The target was a bacterial flavin reductase-like protein, and the binder a 121-residue nanobody. The site spanned target helices, strands and loops. All structures and binding changes here were predicted by computer, with nothing measured at the bench.

Target: MVARTSLRYNPDPRHPPAVPRDRFVEALTRLTATICVVAATEPDGTRHGRTATAVMSLAADPPTMLVSIDRSSAMAGVIEATEGFSVAMLAEHQDEIADAFAGKLPIARSERFTRGSWSAWPSGRPKLDGAVAVVDCHLIGLTEVSTHILFVGLVTEVETRDASPLLWSLRRYAGVAARPAPTSAGDED

Starting nanobody: QVQLVESGGGLVQPGGSLRLSCAASGFTLSDYVMNWVRQPPGKGLEWVSGISRNGRITTYADSVEGRFTIIRDNDKKMVYLQMTSLKTEDTAVYYCARYEEDPEFGPDDHEGQGTQVTVSS

Backbone model:
């Protein structure tokens, strides 16, 4: 049974006003995140996927993740109806896949899965080869909040790869770099 | 405000030609991939064609490849669909569409009001 709640904020003149949208969006570009593809499959096998950074671990025990999906999207309905979703955390060289699932390539939505090598979990949900991590999730709860649904998934499958992630920062793809060691360290070996 | 306004539809005989136009405003057109989609009578939307931001890459549904050409003019903020060798199955409402999914905030899909193309003998 999937737990369902909703949260609706009604404006109250006694509350401090929210910041303007543009200031909020600008600040959020500094919240660096791994580019993910969140995916789901209809009962008839039709696959859905989208590029996303609104993905987080929720708890380790039990292992749970949270994704935030615009409720007007077809994917939101598919996740709810099929009670699951998968997540791929992209590797640094998978930027064309990120572009495809973000609508940045001139191709049909049905052709997005031609970018990258995809297999399926036992659930039938899409599984991206070569990502730094991939998970499959069984939906255990959801909360409708404003324009989005927060989906909570129990992680039932996971694979990892020793590779560098593709990041999103300051409206650009980015990668990880090692920090330089302190120069004042002695070298009396 | 993102606005997309299609025009140029009409009634045409099989084998005929039409050129659809899409006027874009409220955003920087050159920053976006653009699409044409259509809705045949009694059916859902189907994708017709796409064009990359700088216009160098164009793609087409199998059913229209070789007959339709997508064109953009970023300076004039226009997207076009040149249709030739029209068939009765091309009868549909045609929409100019901007599809992009922000990784942080989700879909930001926009379509115009559409323009009717009717291919009938």
């Amino acid at each position: 049974m999937v737990a369902r709640t909703s949260l609706r904020y009604n404006p109250d003149p006694r509350h401090p006003p929210a910041v303007p949208r543009d200031r909020f969006v600008e600040a959020l570009t500094r919240l660096t995140a791994t580019i993910c593809v969140v995916a789901a499959t209809e009962p008839d096998g039709t696959r859905h996927g989208r590029t996303a950074t609104a993905v987080m671990s929720l708890a380790a025990d039990p292992p749970t993740m949270l994704v935030s999906i615009d409720r007007s999207s077809a994917m939101a309905g598919v996740i709810e109806a099929t009670e699951g979703f998968s997540v791929a955390m992209l590797a640094e060289h998978q930027d064309e896949i990120a572009d495809a699932f973000a609508g940045k390539l001139p191709i049909a939505r049905s052709e997005r899965f031609t970018r990258g090598s995809w297999s399926a979990w036992p659930s039938g949900r899409p599984k991206l080869d070569g990502a730094v991590a991939v998970v499959d999730c069984h939906l255990i709860g959801l909360t409708e909040v404003s324009t989005h649904i927060l989906f909570v998934g129990l992680v039932t499958e996971v694979e990892t790869r020793d590779a560098s992630p593709l990041l999103w920062s300051l409206r650009r793809y980015a990668g990880v770099a090692a920090r330089p060691a302190p120069t004042s360290a002695g070298d009396e070996d | 405000q993102v606005q997309l306004v299609e025009s140029g539809g009409g009634l045409v005989q099989p084998g005929g030609s039409l050129r659809l136009s899409c006027a874009a405003s409220g955003f920087t057109l050159s920053d976006y991939v653009m699409n044409w989609v259509r809705q045949p009578p009694g059916k859902g939307l189907e994708w017709v064609s796409g064009i990359s931001r700088n216009g160098r890459i164009t793609t087409y549904a199998d059913s229209v490849e070789g007959r339709f050409t997508i064109i953009r003019d970023n300076d004039k903020k226009m997207v076009y669909l040149q249709m030739t060798s029209l068939k009765t199955e091309d009868t549909a409402v045609y929409y100019c569409a901007r599809y992009e999914e922000d990784p942080e905030f989700g879909p930001d899909d926009h379509e115009g009001q559409g323009t009717q193309v009717t291919v009938s003998s």

Numbering is sequential along each chain, with no antibody scheme. Initially, binder Val33, Trp47, Ile57 and Thr59 lay against the target's Lys104–Ala108 loop. The nanobody's third hypervariable loop, CDR3, supplied the other contacts, including salt bridges from its Glu101 to target Arg50 and Arg112.

## Round 1

T59V+D109I likely made a poorer binder than the starting design. Binder Val59 still touched target Pro106 but lacked threonine's hydroxyl to hydrogen-bond with its backbone. Binder Ile109 gave up aspartate's salt bridge to target Arg109, which paired with binder Glu101 instead. Either polar loss could have been responsible.

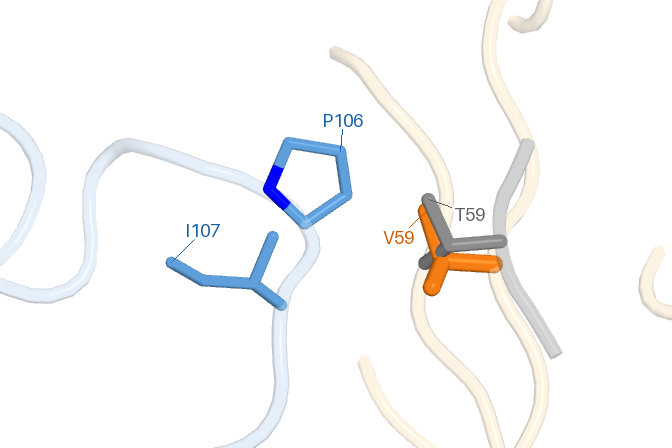
T59V beside target Pro106 and Ile107, with the old side chain gray, the new one orange and target residues blue. Dashes in these pictures mark polar contacts in a single prediction; the text counts only contacts that most of the models share.

## Round 2

The P103H+E104H variant was predicted to bind far worse than the running best. Binder Pro103 had rested against target Thr51, Ala52 and Trp168, its backbone hydrogen-bonded to target Thr53, while binder Glu104 touched the same tryptophan. Two polar rings may have fitted poorly there, but no reliable pose emerged.

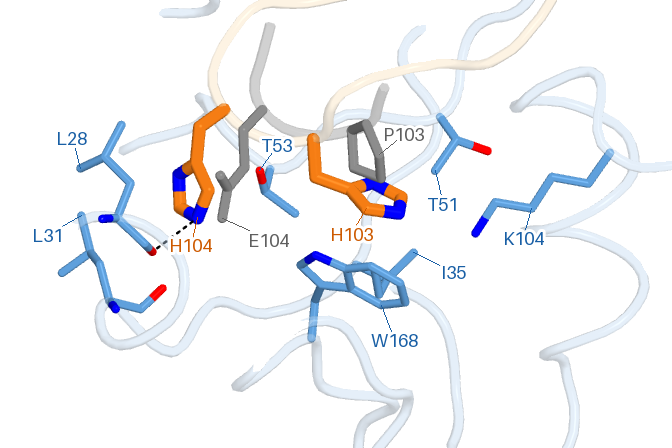
P103H+E104H with target Ile35, Thr51, Thr53 and Trp168.

## Round 3

Following P103W+D109L, the nanobody was expected to bind much more weakly, and its position became uncertain. Tryptophan may have been too large for proline's place beside target Thr51 and Trp168, and leucine could not replace binder Asp109's salt bridge to target Arg109.

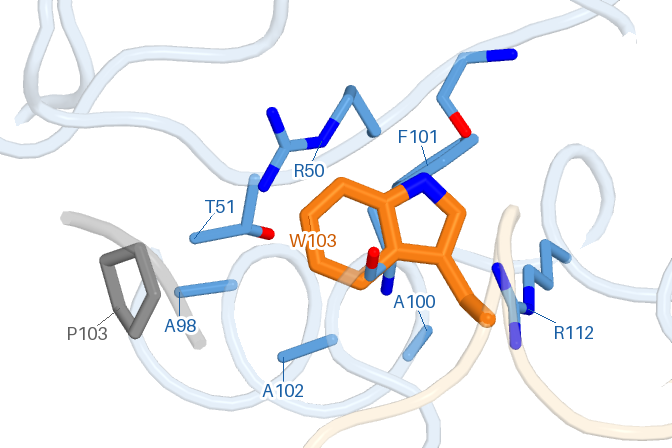
P103W laid onto the earlier design's pose, with target Arg50, Thr51, Phe101 and Ala102.

## Round 4

E100W+F105K, within CDR3, strongly disfavored predicted binding. Binder Glu100 had leaned on target Lys104, and binder Phe105 on the target's helical Phe24, Val25 and Leu28. A charged lysine would plausibly suit that greasy patch badly, though the complex was too uncertain to show either new contact.

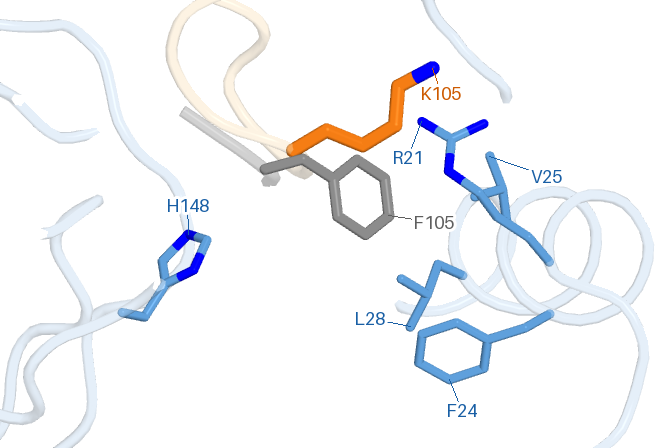
F105K with target Phe24, Val25, Leu28 and His148.

## Round 5

V33Y+P103Y likely gave a far poorer binder than the running best. Binder Val33 had nestled against target Lys104, Leu105 and Pro106, and binder Pro103 against target Thr51 and Trp168. Either site might have rejected tyrosine's bulk or hydroxyl; there was no dependable structure to say which.

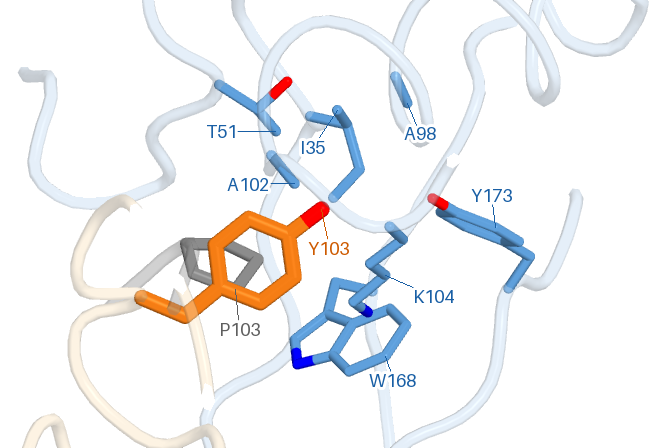
P103Y with target Ile35, Thr51, Trp168 and Tyr173.

## Round 6

As for T59F+F105S, its modelled binding was far worse, with no convincing placement on the target. The mutations removed the binder hydroxyl that had bonded to target Pro106 and the ring that had covered target Phe24, Val25 and Leu28. Serine was probably too small and polar for that patch.

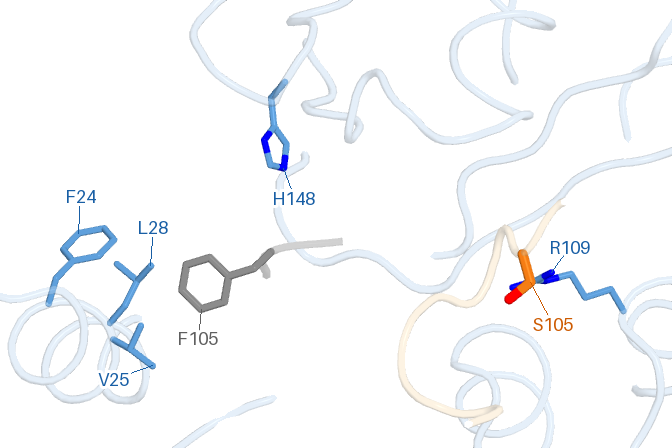
F105S laid onto the earlier design's pose, with target Phe24, Val25 and Leu28.

## Round 7

Following D102H+P103F, the nanobody was predicted to bind more strongly and became the running best. Binder Phe103 kept the backbone-to-backbone bond with target Thr53 and the contacts with target Thr51 and Trp168, while also reaching target Ile35, Ala102, Lys104 and Tyr173. Binder His102 only brushed target Arg21 and Arg50, losing Asp102's backbone hydrogen bond to the latter.

Nearby, binder Glu100 gained a salt bridge to target Lys104 and binder Glu104 a hydrogen bond to target Trp168, while binder Phe105 lost contact with target Val25. Better filling of a largely hydrophobic pocket seemed a plausible explanation, although the two mutations were not tested separately.

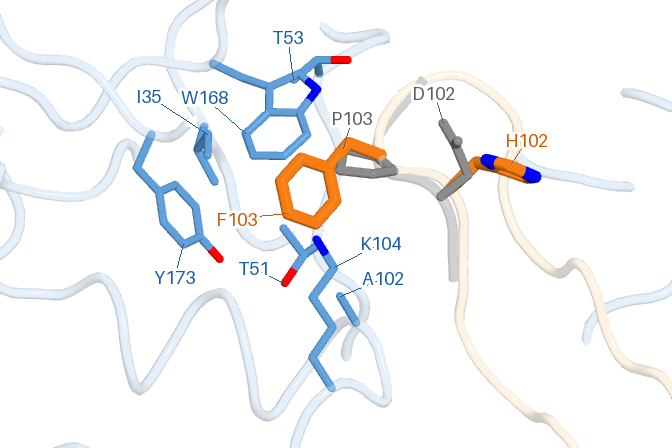
D102H+P103F with target Ile35, Thr53, Trp168 and Tyr173.

## Round 8

E100T+F103P disfavored computed binding relative to the new running best. Binder Thr100 lost the salt bridge to target Lys104 and scarcely reached target Ala102. Binder Pro103 held the backbone bond to target Thr53 but fell short of target Ala102, Lys104 and Tyr173. Both losses may have contributed.

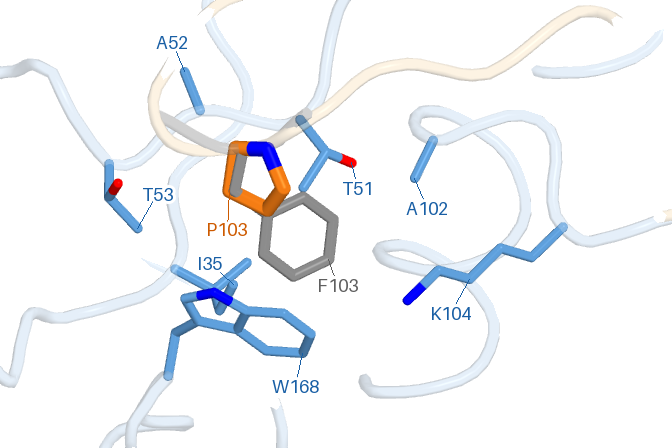
F103P with target Ile35, Thr53, Ala102 and Trp168.

## Round 9

Y99I+F105S likely produced a much poorer binder than the running best. Binder position 99 stayed peripheral, but binder Ser105 lost phenylalanine's packing against target Phe24 and Leu28 and the backbone bond to target His148. Binder Phe103 also lost its bond to target Thr53 and its contact with target Lys104, suggesting that the disturbance spread along CDR3.

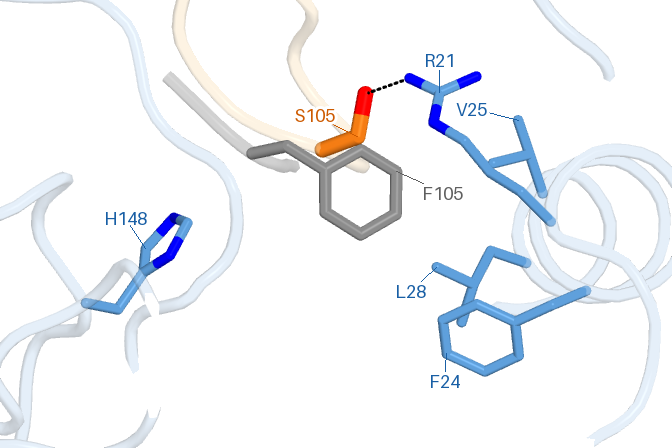
F105S with target Arg21, Phe24, Leu28 and His148.

## Round 10

The E100D+F103P variant was predicted to bind far worse. Binder Asp100 kept the salt bridge to target Lys104 without glutamate's packing, and binder Pro103 again filled less of the pocket. This variant differed from that of round 8 only at position 100, yet fell further despite keeping the bridge, which the contacts did not explain.

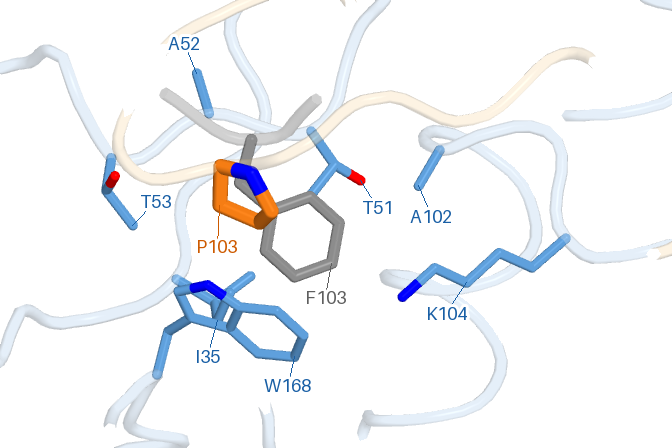
F103P with target Ala52, Thr53, Lys104 and Trp168.

## Round 11

Following S52R+F103Y, expected binding was much weaker, and no trustworthy pose was found. Binder Ser52 had only grazed target Pro106, so a long, charged arginine might have crowded that loop. Alternatively, tyrosine's hydroxyl may have been unwelcome where binder Phe103 had sat among target Ile35, Trp168 and Tyr173.

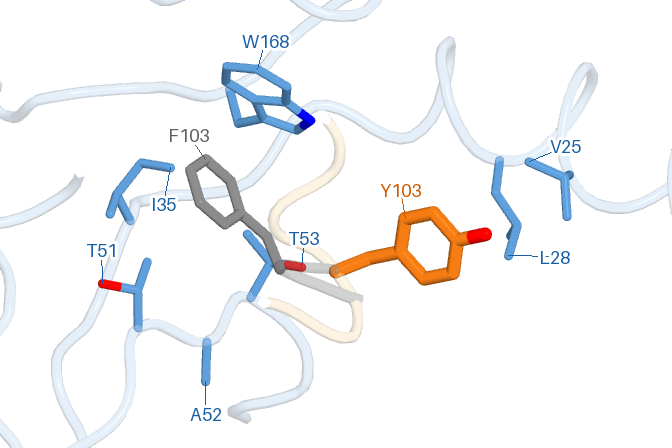
F103Y with target Ile35, Thr51, Thr53 and Trp168.

## Round 12

T59Y+E104I, at the binding surface, weighed heavily against predicted binding. Binder Thr59 had hydrogen-bonded to the backbone of target Pro106, and binder Glu104 to target Trp168. Tyrosine's hydroxyl sits much farther out and isoleucine's side chain is nonpolar, so both bonds were probably at risk, though the new geometry remained unresolved.

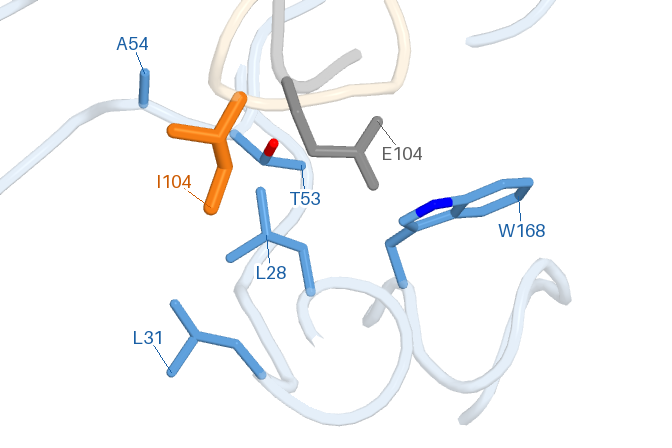
E104I with target Leu28, Thr53 and Trp168.

## Round 13

V33T+E100D likely left a far poorer binder than the running best, with no well-defined complex. Both mutations were conservative, but both replaced binder residues touching target Lys104. Adding polarity at position 33 and shortening the acid at 100 may have loosened the hold on that target loop.

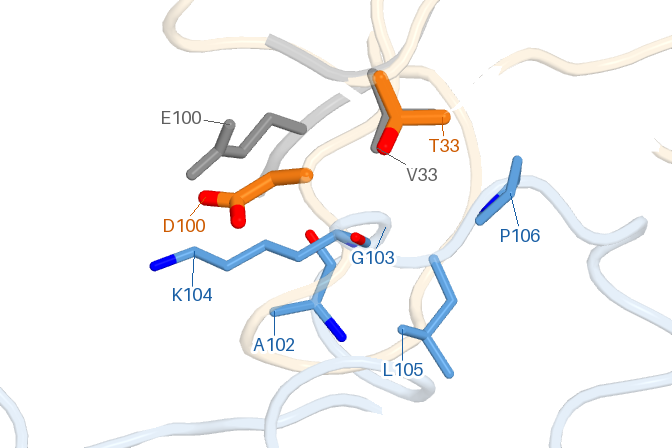
V33T+E100D laid onto the earlier design's pose, with target Lys104, Leu105 and Pro106.

## Round 14

As for E104W+G106W, its computed binding was far worse and its orientation unclear. Binder Glu104 had bonded to target Trp168, while binder Gly106 had hardly met target Arg50. Two large rings flanking binder Phe105, together with the loss of glycine's flexibility, could have distorted CDR3.

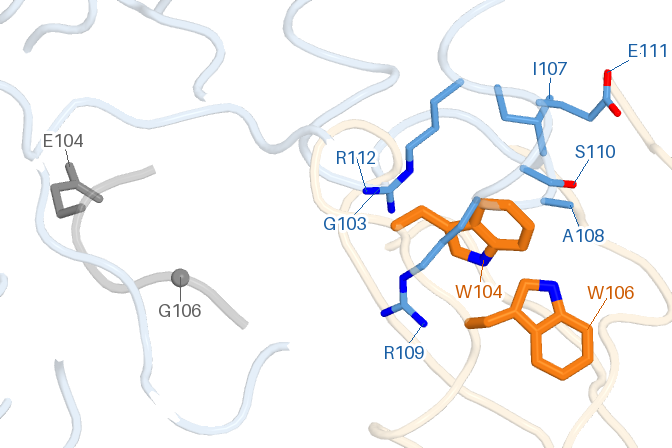
E104W+G106W laid onto the earlier design's pose, with target Ile107, Arg109 and Arg112.

## Round 15

Following I51V+F103Q, the nanobody was predicted to bind much more weakly. Binder position 51 merely skimmed target Pro106 before and after. Binder Gln103, however, kept only faint contact with target Thr51 and Thr53, losing the pocket packing and backbone bond. That suggested a flexible polar amide was a poor substitute for the ring, although I51V could have contributed.

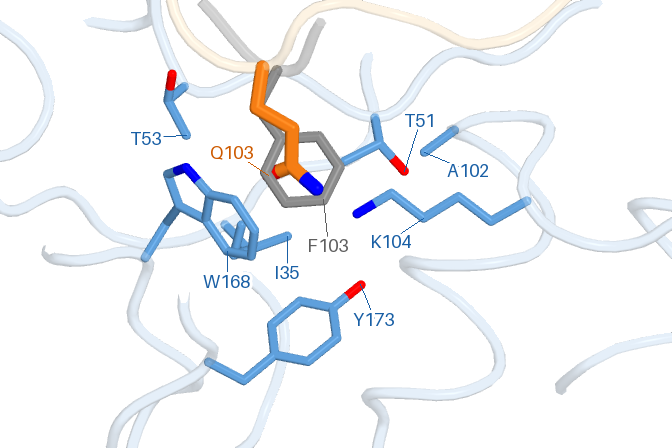
F103Q with target Ile35, Thr51, Thr53 and Tyr173.

## Round 16

H102D+P107N, within CDR3, favored predicted binding, and both mutations were kept. The restored binder Asp102 made no persistent target contact, where histidine had made only marginal ones. Binder Asn107 lay against target Asp70, as proline had. The contacts did not explain the gain; a change in loop flexibility or charge was one possibility.

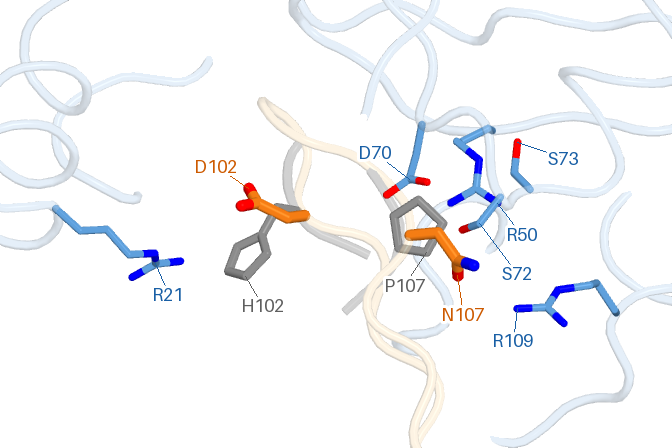
H102D+P107N with target Arg21, Arg50 and Asp70.

## What the target wants

The best design came from round 16 and was predicted to bind far better than the start, with moderate confidence in its modelled interface. Because position 102 had reverted, its net mutations were P103F+P107N.

Final nanobody: QVQLVESGGGLVQPGGSLRLSCAASGFTLSDYVMNWVRQPPGKGLEWVSGISRNGRITTYADSVEGRFTIIRDNDKKMVYLQMTSLKTEDTAVYYCARYEEDFEFGNDDHEGQGTQVTVSS

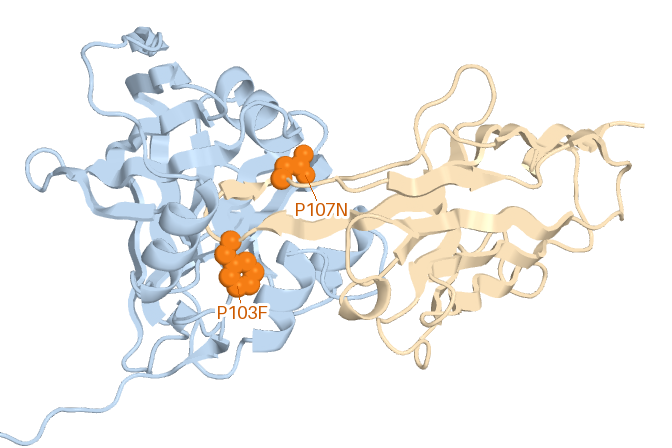
The whole final complex, with the target pale blue, the binder pale orange and the side chains of P103F+P107N as orange spheres.

The predictions favored two phenylalanine anchors in CDR3. Binder Phe103 filled the pocket lined by target Ile35, Trp168 and Tyr173 while pairing its backbone with target Thr53, and binder Phe105 covered target Phe24 and Leu28. Around them, the binder's acidic Glu101 and Asp109 met the target's Arg50, Arg109 and Arg112. The binder's nonpolar Val33, Trp47 and Ile57, with the hydroxyl of Thr59, held the target's Lys104–Ala108 loop. Binder Asp102 and Asn107 were favored as a pair over histidine and proline.

The predictions argued against polar or oversized side chains at binder position 103, even tyrosine, and against small polar or charged ones at 105. Variants that replaced binder Val33, Thr59, Glu100, Glu104 or Asp109 also fared worse. Since every round changed two residues, these preferences at individual positions remain inferences.